Substitutions in a minibinder against a Bacteroidota 3-hydroxyacyl-ACP dehydratase

The binder covered an exposed strand edge, an adjoining helix and several surrounding loops on a 3-hydroxyacyl-ACP dehydratase from Bacteroidota. Much of this surface was hydrophobic, with charged side chains around its rim. All structures and binding outcomes described here were computed, and none was measured.

Target sequence: MNGLQTLFTLLDPPTVGTNNATVRVRIDAGHRLFSGHFPDRPVLPGVVMAHIATLIISGMTGTPMRIVTARAIKFLSPVDPHLTPELTFTAELRPGDNDTGVEVRATAGETTVMKLTASVIRDER

Starting binder, 63 residues: SNYYYFVMDIELTVEGRGNFLAELIKEEKKMALSFPKLTEKEKEDIRDLFKLIYEIIVLEEEQ

A model of the two together, with the target as the first chain:
Amino acid sequence: MNGLQTLFTLLDPPTVGTNNATVRVRIDAGHRLFSGHFPDRPVLPGVVMAHIATLIISGMTGTPMRIVTARAIKFLSPVDPHLTPELTFTAELRPGDNDTGVEVRATAGETTVMKLTASVIRDER
Amino acid sequence: SNYYYFVMDIELTVEGRGNFLAELIKEEKKMALSFPKLTEKEKEDIRDLFKLIYEIIVLEEEQ
Repeated sequence: MNGLQTLFTLLDPPTVGTNNATVRVRIDAGHRLFSGHFPDRPVLPGVVMAHIATLIISGMTGTPMRIVTARAIKFLSPVDPHLTPELTFTAELRPGDNDTGVEVRATAGETTVMKLTASVIRDER
Repeated sequence: SNYYYFVMDIELTVEGRGNFLAELIKEEKKMALSFPKLTEKEKEDIRDLFKLIYEIIVLEEEQ
């Protein structure tokens, strides 16, 4: 556990419907991910946003979920956590017989920074 | 200034029990290292960054 520093925190309670959610987060610009790497222009790695998306999906379903197919992962604009640390994620689920379709988008203000279209299943261990 | 590419469009299938985030780390690192005119220092910084991401997201989530 990275117990001394959290990469992101919730700005407010998530808005959750039956198969959709809106989650607002603040990225900790002081996180060790951003120290010492491209110090003049820190950029949030795309995989960090994908990680947040998987956490949101698991929170919506109440069980750990894993992505089996990502039909599209688009990182559309760089995010500097010092300039635009607040991100809004919107997620939609489409349950199916053997898997669940998901669409997740992230925005910084009005700028779309990530789109994810994928299929997920329960991560049973 | 030299930037590795952060605007990406990736299609990825994780067959079997593969770890999606681990596979995405590999793809994002590969794309970042493919930027033209990277210095050796910049390549090293990119490798260090993605190693840290793997430790935080993949290894620490397994605790």

In the starting model, the binder's single strand paired with the target's strand through backbone hydrogen bonds to Val68, Ala70, Ile73 and Phe75. Its first helix lay against target Val47, Ala50, His51 and the side of that strand, while its second reached target Arg32, Leu33, Phe38 and Val48. Each variant was made from the best design so far and compared with it.

1. Y5L+L21T+I53A ranked far lower than the starting design. Binder Leu21, in the first helix, had rested on target Val47, Ala50 and His51, and Ile53, in the second, on target Pro45 and Val47. Tyr5, in the opening loop, had no stable contact. The variant could not be placed reliably on the target. Shrinking hydrophobic side chains around Val47 may have left a gap, but the combination could not single out a cause.

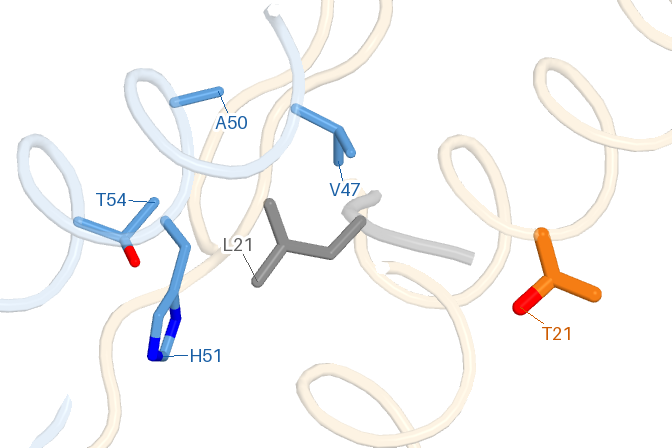
L21T overlaid on the earlier pose by target Val47, Ala50, His51 and Thr54, with the old side chain gray, the new one orange and target residues blue. Throughout, dashed lines are the polar contacts of just the one model drawn; the text follows the consensus of the predictions, so the two can differ.

2. With T13S+G16A+I57L, predicted affinity decreased sharply. The binder's Thr13 had only grazed target Val68 and Thr69, Gly16 in the loop after the strand had made a backbone hydrogen bond to target Arg66, and Ile57 in the second helix had covered target Val48 and His51. All were chemically modest substitutions, yet no trustworthy arrangement emerged to show which mattered.

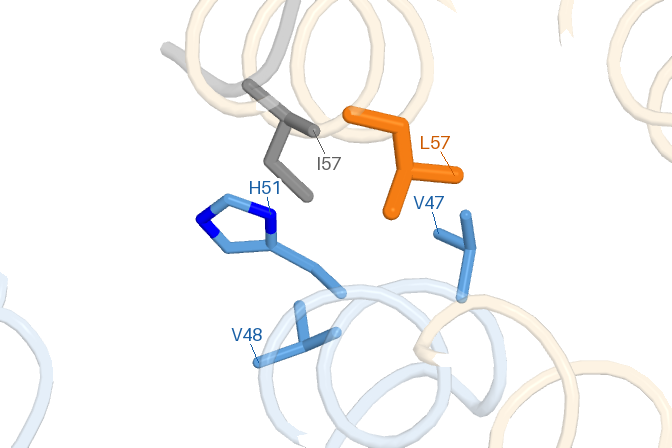
I57L overlaid on the earlier pose, with target Val47, Val48 and His51.

3. E23D ranked about level with the starting design and was not kept. Neither glutamate nor aspartate at this position in the binder's first helix made a lasting target contact. Shortening the side chain while keeping its charge apparently mattered little, despite some rearranged packing elsewhere.

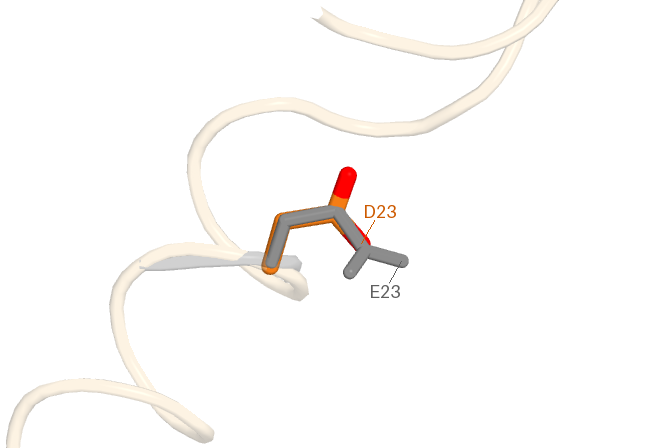
E23D, with no target residue near enough to draw.

4. E15K+I53A+E61Q ranked higher and became the best design so far. Binder position 15, in a loop, stayed clear of the target with either charge. Ala53 gave up the isoleucine's packing against target Pro45 and Val47, only brushing Leu33 and Val47. Near the end of the second helix, Gln61 kept the glutamate's contact with target His51 and added a hydrogen bond to it. That bond may have helped, since an amide can both donate and accept, but no substitution could be credited alone. A bulky residue at 53 was evidently dispensable here.

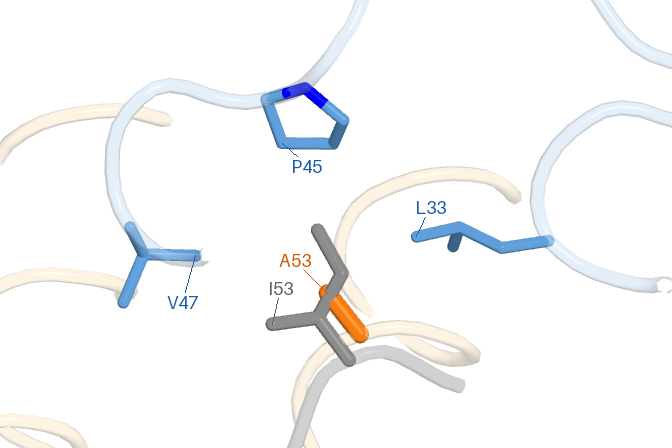
I53A beside target Leu33, Pro45 and Val47.

5. Predicted affinity fell steeply with G18S+L24Y+I56M. The binder's loop residue Gly18 had no regular target partner. Leu24, in the first helix, had nestled among target Val47, Ile73 and Phe75, and Ile56, in the second, had lain against target His31, Arg32 and Leu33. A larger ring with a hydroxyl might fit poorly in the hydrophobic space around Leu24, but the complex was too uncertain to separate that from the other changes.

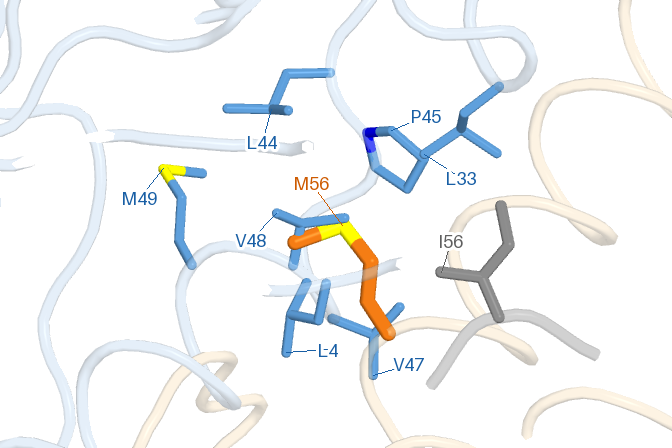
I56M overlaid on the earlier pose, with target residues including Leu33, Pro45, Val47 and Val48.

6. G16A alone ranked far lower. The backbone hydrogen bond from binder Gly16 to target Arg66 disappeared, and alanine formed no lasting contact in its place. The backbone pairing of binder Ile10 with target Ile73 was also lost, well along the strand. Glycine can adopt backbone angles that are unfavorable for alanine, so the added methyl group may have distorted the loop and disturbed the strand leading into it.

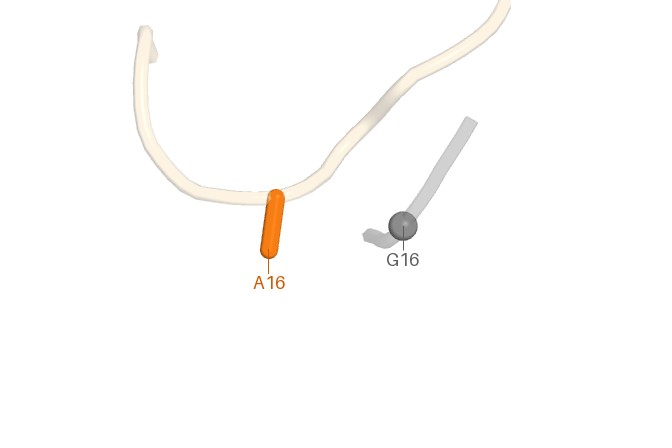
G16A with the old binder overlaid on the new pose, and no target residue within drawing range.

7. F20V also brought a large decrease in predicted affinity. Phe20, in the binder's first helix, had sat against target Ile67, Ala70 and Ile73. Valine held none of these, the binder shifted, and binder Ile10 lost its packing against target Ile73. Valine is hydrophobic but short, which suggested that this patch needed the reach and broad face of the ring.

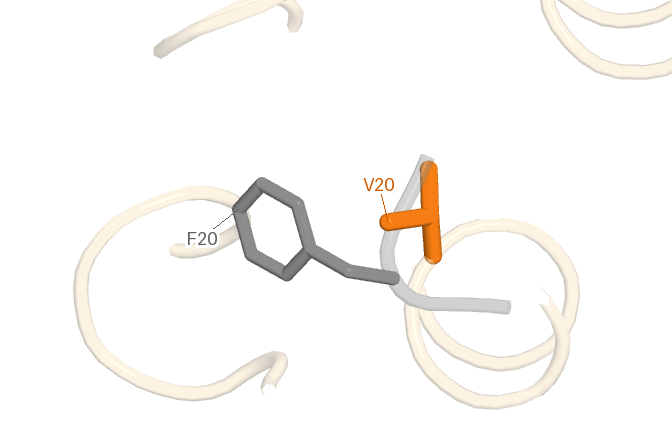
F20V with the old binder overlaid on the new pose, and no target residue close enough to show.

8. F20H ranked far below the best design so far, and its position on the target could not be modelled with confidence. Histidine kept a ring at binder position 20, but a smaller and more polar one. Target Ile67, Ala70 and Ile73 have no side-chain partners for its nitrogens, which probably made it a poor replacement for phenylalanine.

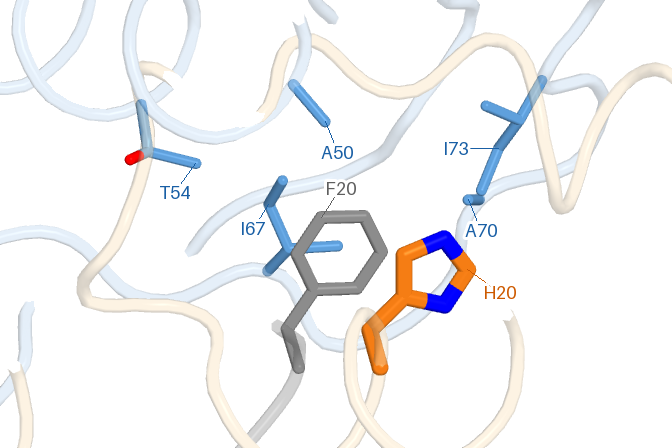
F20H overlaid on the earlier pose among target Ala50, Thr54, Ile67, Ala70 and Ile73.

9. Predicted affinity increased with Y5L, which was carried forward on top of the substitutions from variant 4. Binder Tyr5 had just skimmed target Pro78, and leucine had no persistent contact at all. The gains came from its neighbors in the opening loop: binder Tyr3 now lay against target Arg41 and Pro78, and Tyr4 against Pro78, although binder Leu24 lost touch with target Ile73. Removing one ring may have let the loop settle its other tyrosines onto the target. With Y5L and I53A both present in improved designs, suspicion for variant 1 fell on L21T.

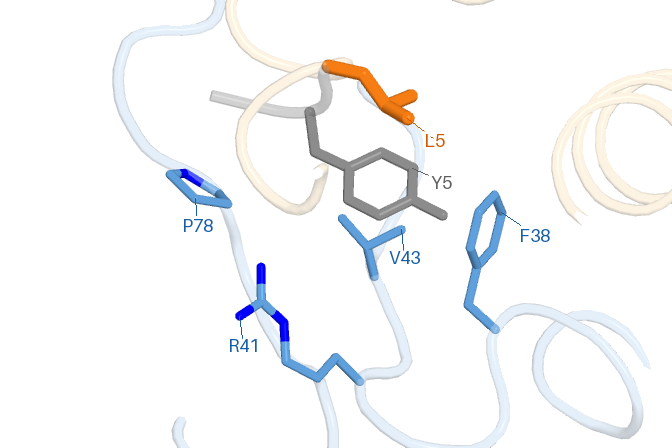
Y5L with target Phe38, Arg41, Val43 and Pro78.

10. G16A, now made on the design carrying Leu5, again ranked far lower. Where binder Gly16 had bonded to target Arg66 through its backbone, the alanine variant gave no dependable complex to inspect. The extra contacts in the opening loop did not appear to compensate for changing this glycine.

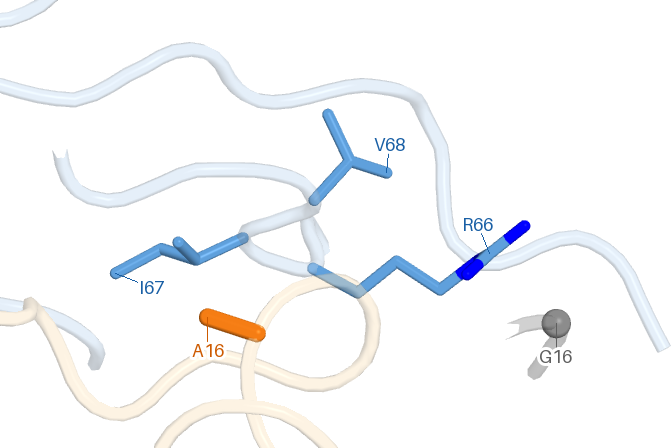
G16A overlaid on the earlier pose next to target Arg66, Ile67 and Val68.

11. On its own, L21T caused a steep decrease in predicted affinity, and the binder's placement became uncertain. Binder Leu21 had spanned Val47, Ala50 and His51 on the target's helix. Threonine is shorter, polar and less favorable in a helix, so it could have compromised both that packing and the binder's own fold. This substitution may have been enough to explain variant 1.

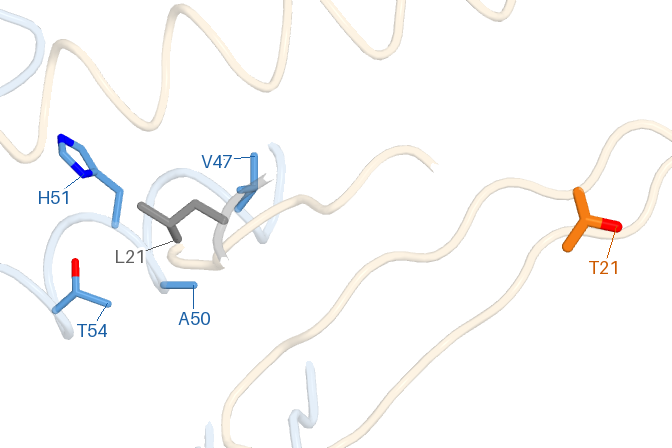
L21T overlaid on the earlier pose, facing target Val47, Ala50, His51 and Thr54.

12. D9P+G16A+D45R ranked much lower. In the binder's strand, Asp9 had formed a salt bridge with target Lys74, whereas proline, uncharged and poorly suited to strands, only grazed target Phe75 and Leu76. Ala16 touched target Ile67 and Val68 but lacked the hydrogen bond to Arg66. In the second helix, Asp45 had lain against target Phe38 and hydrogen bonded to its backbone, while arginine merely skirted that loop. Each loss could have contributed, but G16A was already damaging alone, so the cost of the others remained unknown.

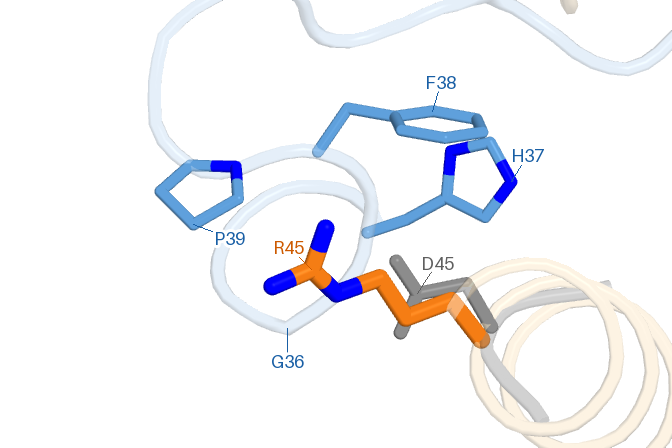
D45R beside target Gly36, His37, Phe38 and Pro39.

13. For G16A+D45R+I57L, predicted affinity decreased greatly. The original binder residues had engaged target Arg66 through Gly16, Phe38 through Asp45, and Val47, Val48 and His51 through Ile57. No credible model showed what became of these contacts. Keeping Asp9 did not rescue the combination, and G16A again obscured the effects of its companions.

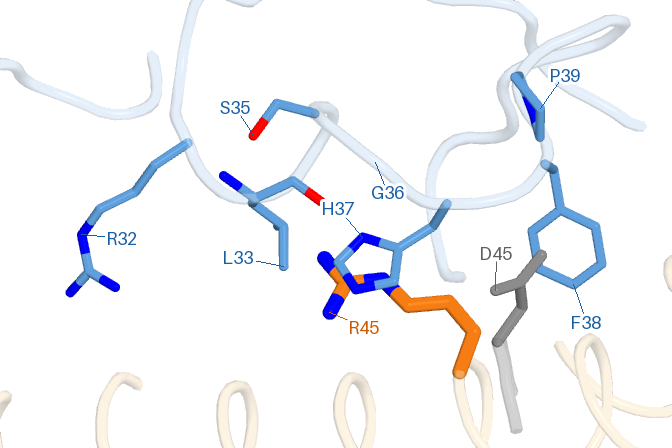
D45R overlaid on the earlier pose, with target residues including Arg32, Leu33, His37 and Phe38.

14. V7G+E42Q+I57L ranked lower, by a plain rather than a large margin. Val7, in the binder's opening loop, had rested on target Leu76, Ser77 and Pro78. Glycine gained a backbone hydrogen bond with target Phe75 but lost that packing, and binder Phe6 came away from target Phe38 and Val43. In the second helix, Gln42 lost the glutamate's faint contact with target Phe38, while Leu57 preserved the packing on target Val47, Val48 and His51. A looser opening loop was the likeliest explanation, though V7G was not tested alone.

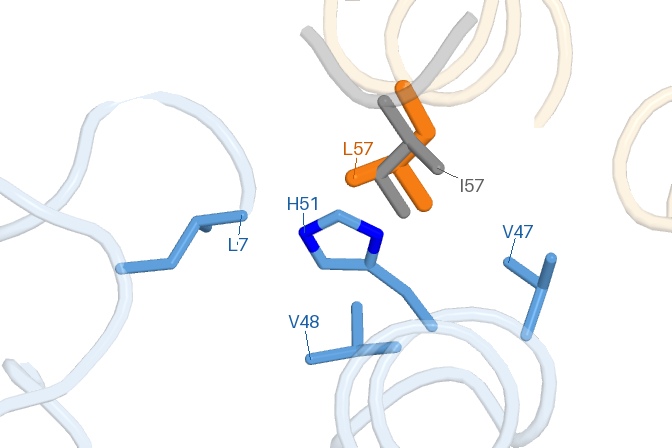
I57L with target Leu7, Val47, Val48 and His51.

15. F20H, repeated on the design carrying Leu5, ranked far lower once more. This time the binder adopted a different pose, in which His20 had no sustained target contact. The loss of phenylalanine's packing against target Ile67, Ala70 and Ile73 supported the idea that a large nonpolar ring helped set the binder's orientation.

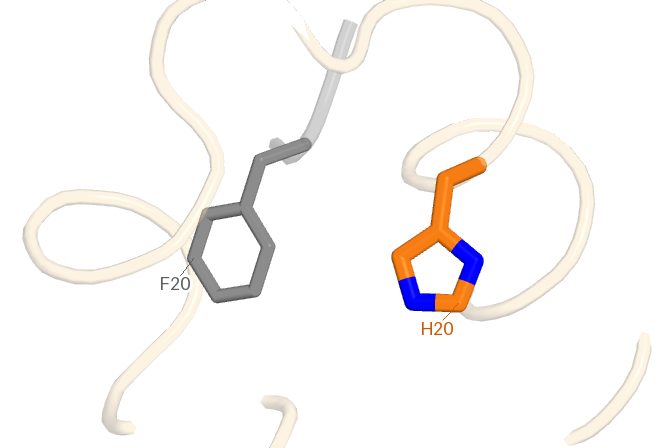
F20H with the old binder overlaid on the new pose, and no target residue near enough to appear.

16. R17K+E23D+D48S left predicted affinity essentially unchanged and was not adopted. The binder's loop residue Arg17 had formed a salt bridge with target Asp123 and a hydrogen bond to the backbone of Glu124, but it also sat near the like-charged Arg66. Lysine only brushed target Arg66 and Arg125. Binder position 23 stayed out of contact, and position 48, in the second helix, grazed target His37 as either aspartate or serine. Lost attraction may have been offset by reduced repulsion, or these rim interactions may simply have counted for little.

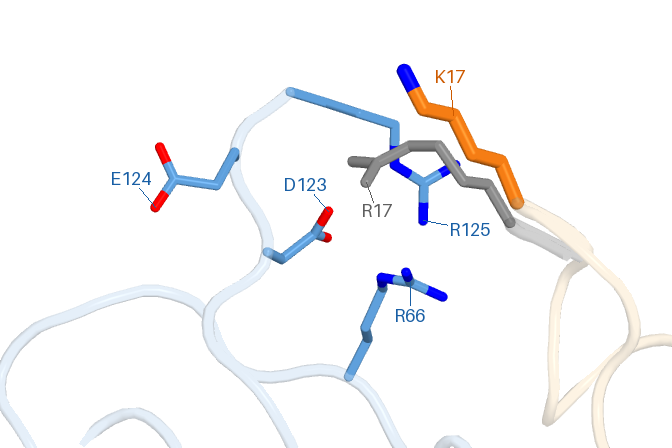
R17K with target Arg66, Asp123, Glu124 and Arg125.

17. F6M+E11P+F20Q ranked far lower. Binder Phe6 had covered target Phe38 and Val43, whereas methionine made only glancing contact with target Phe75. Position 11 remained marginally in touch with target Ala70 and Arg71, though proline may have strained the binder's strand. Gln20 lay against target Ile67 and Val68 and hydrogen bonded to the Val68 backbone, but no longer packed against Ala70 or Ile73. The result fitted the earlier losses on replacing Phe20, without isolating that substitution.

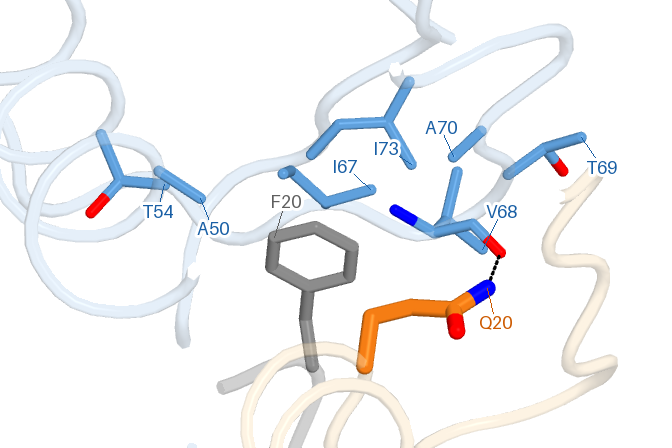
F20Q with target residues including Ile67, Val68, Ala70 and Ile73.

The best design overall was variant 9, carrying Y5L+E15K+I53A+E61Q. It ranked higher than the start, and its interface was predicted with confidence.

Final sequence: SNYYLFVMDIELTVKGRGNFLAELIKEEKKMALSFPKLTEKEKEDIRDLFKLAYEIIVLEQEQ

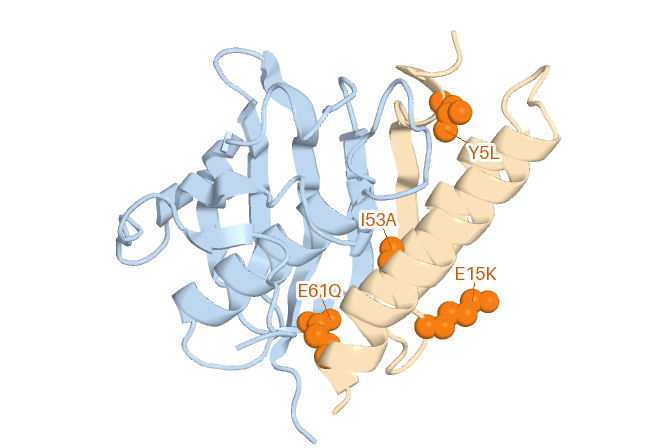
The final complex, with the target pale blue, the binder pale orange and the side chains that differ from the start as orange spheres.

The predictions favored a binder that paired with the target's strand edge, through binder Met8, Ile10, Leu12 and Val14, and covered the hydrophobic surface beside it. The clearest preferences were phenylalanine at binder position 20 against target Ile67, Ala70 and Ile73, leucine at 21 against Val47, Ala50 and His51, and glycine at 16 beside Arg66. Smaller or more polar residues at 20 and 21, and alanine at 16, were the substitutions to avoid.

With less certainty, because the evidence came from combinations, the models favored keeping hydrophobic side chains at binder positions 6, 7, 24 and 56, keeping Asp9 and Asp45 for their polar contacts with target Lys74 and the Phe38 backbone, and leaving proline out of the strand. Leucine was preferred to tyrosine at binder position 5, apparently through its neighbors' contacts with target Arg41 and Pro78. Glutamine at 61, against target His51, and alanine at 53 belonged to a favorable combination, while binder positions 17, 23 and 48 tolerated the changes tried.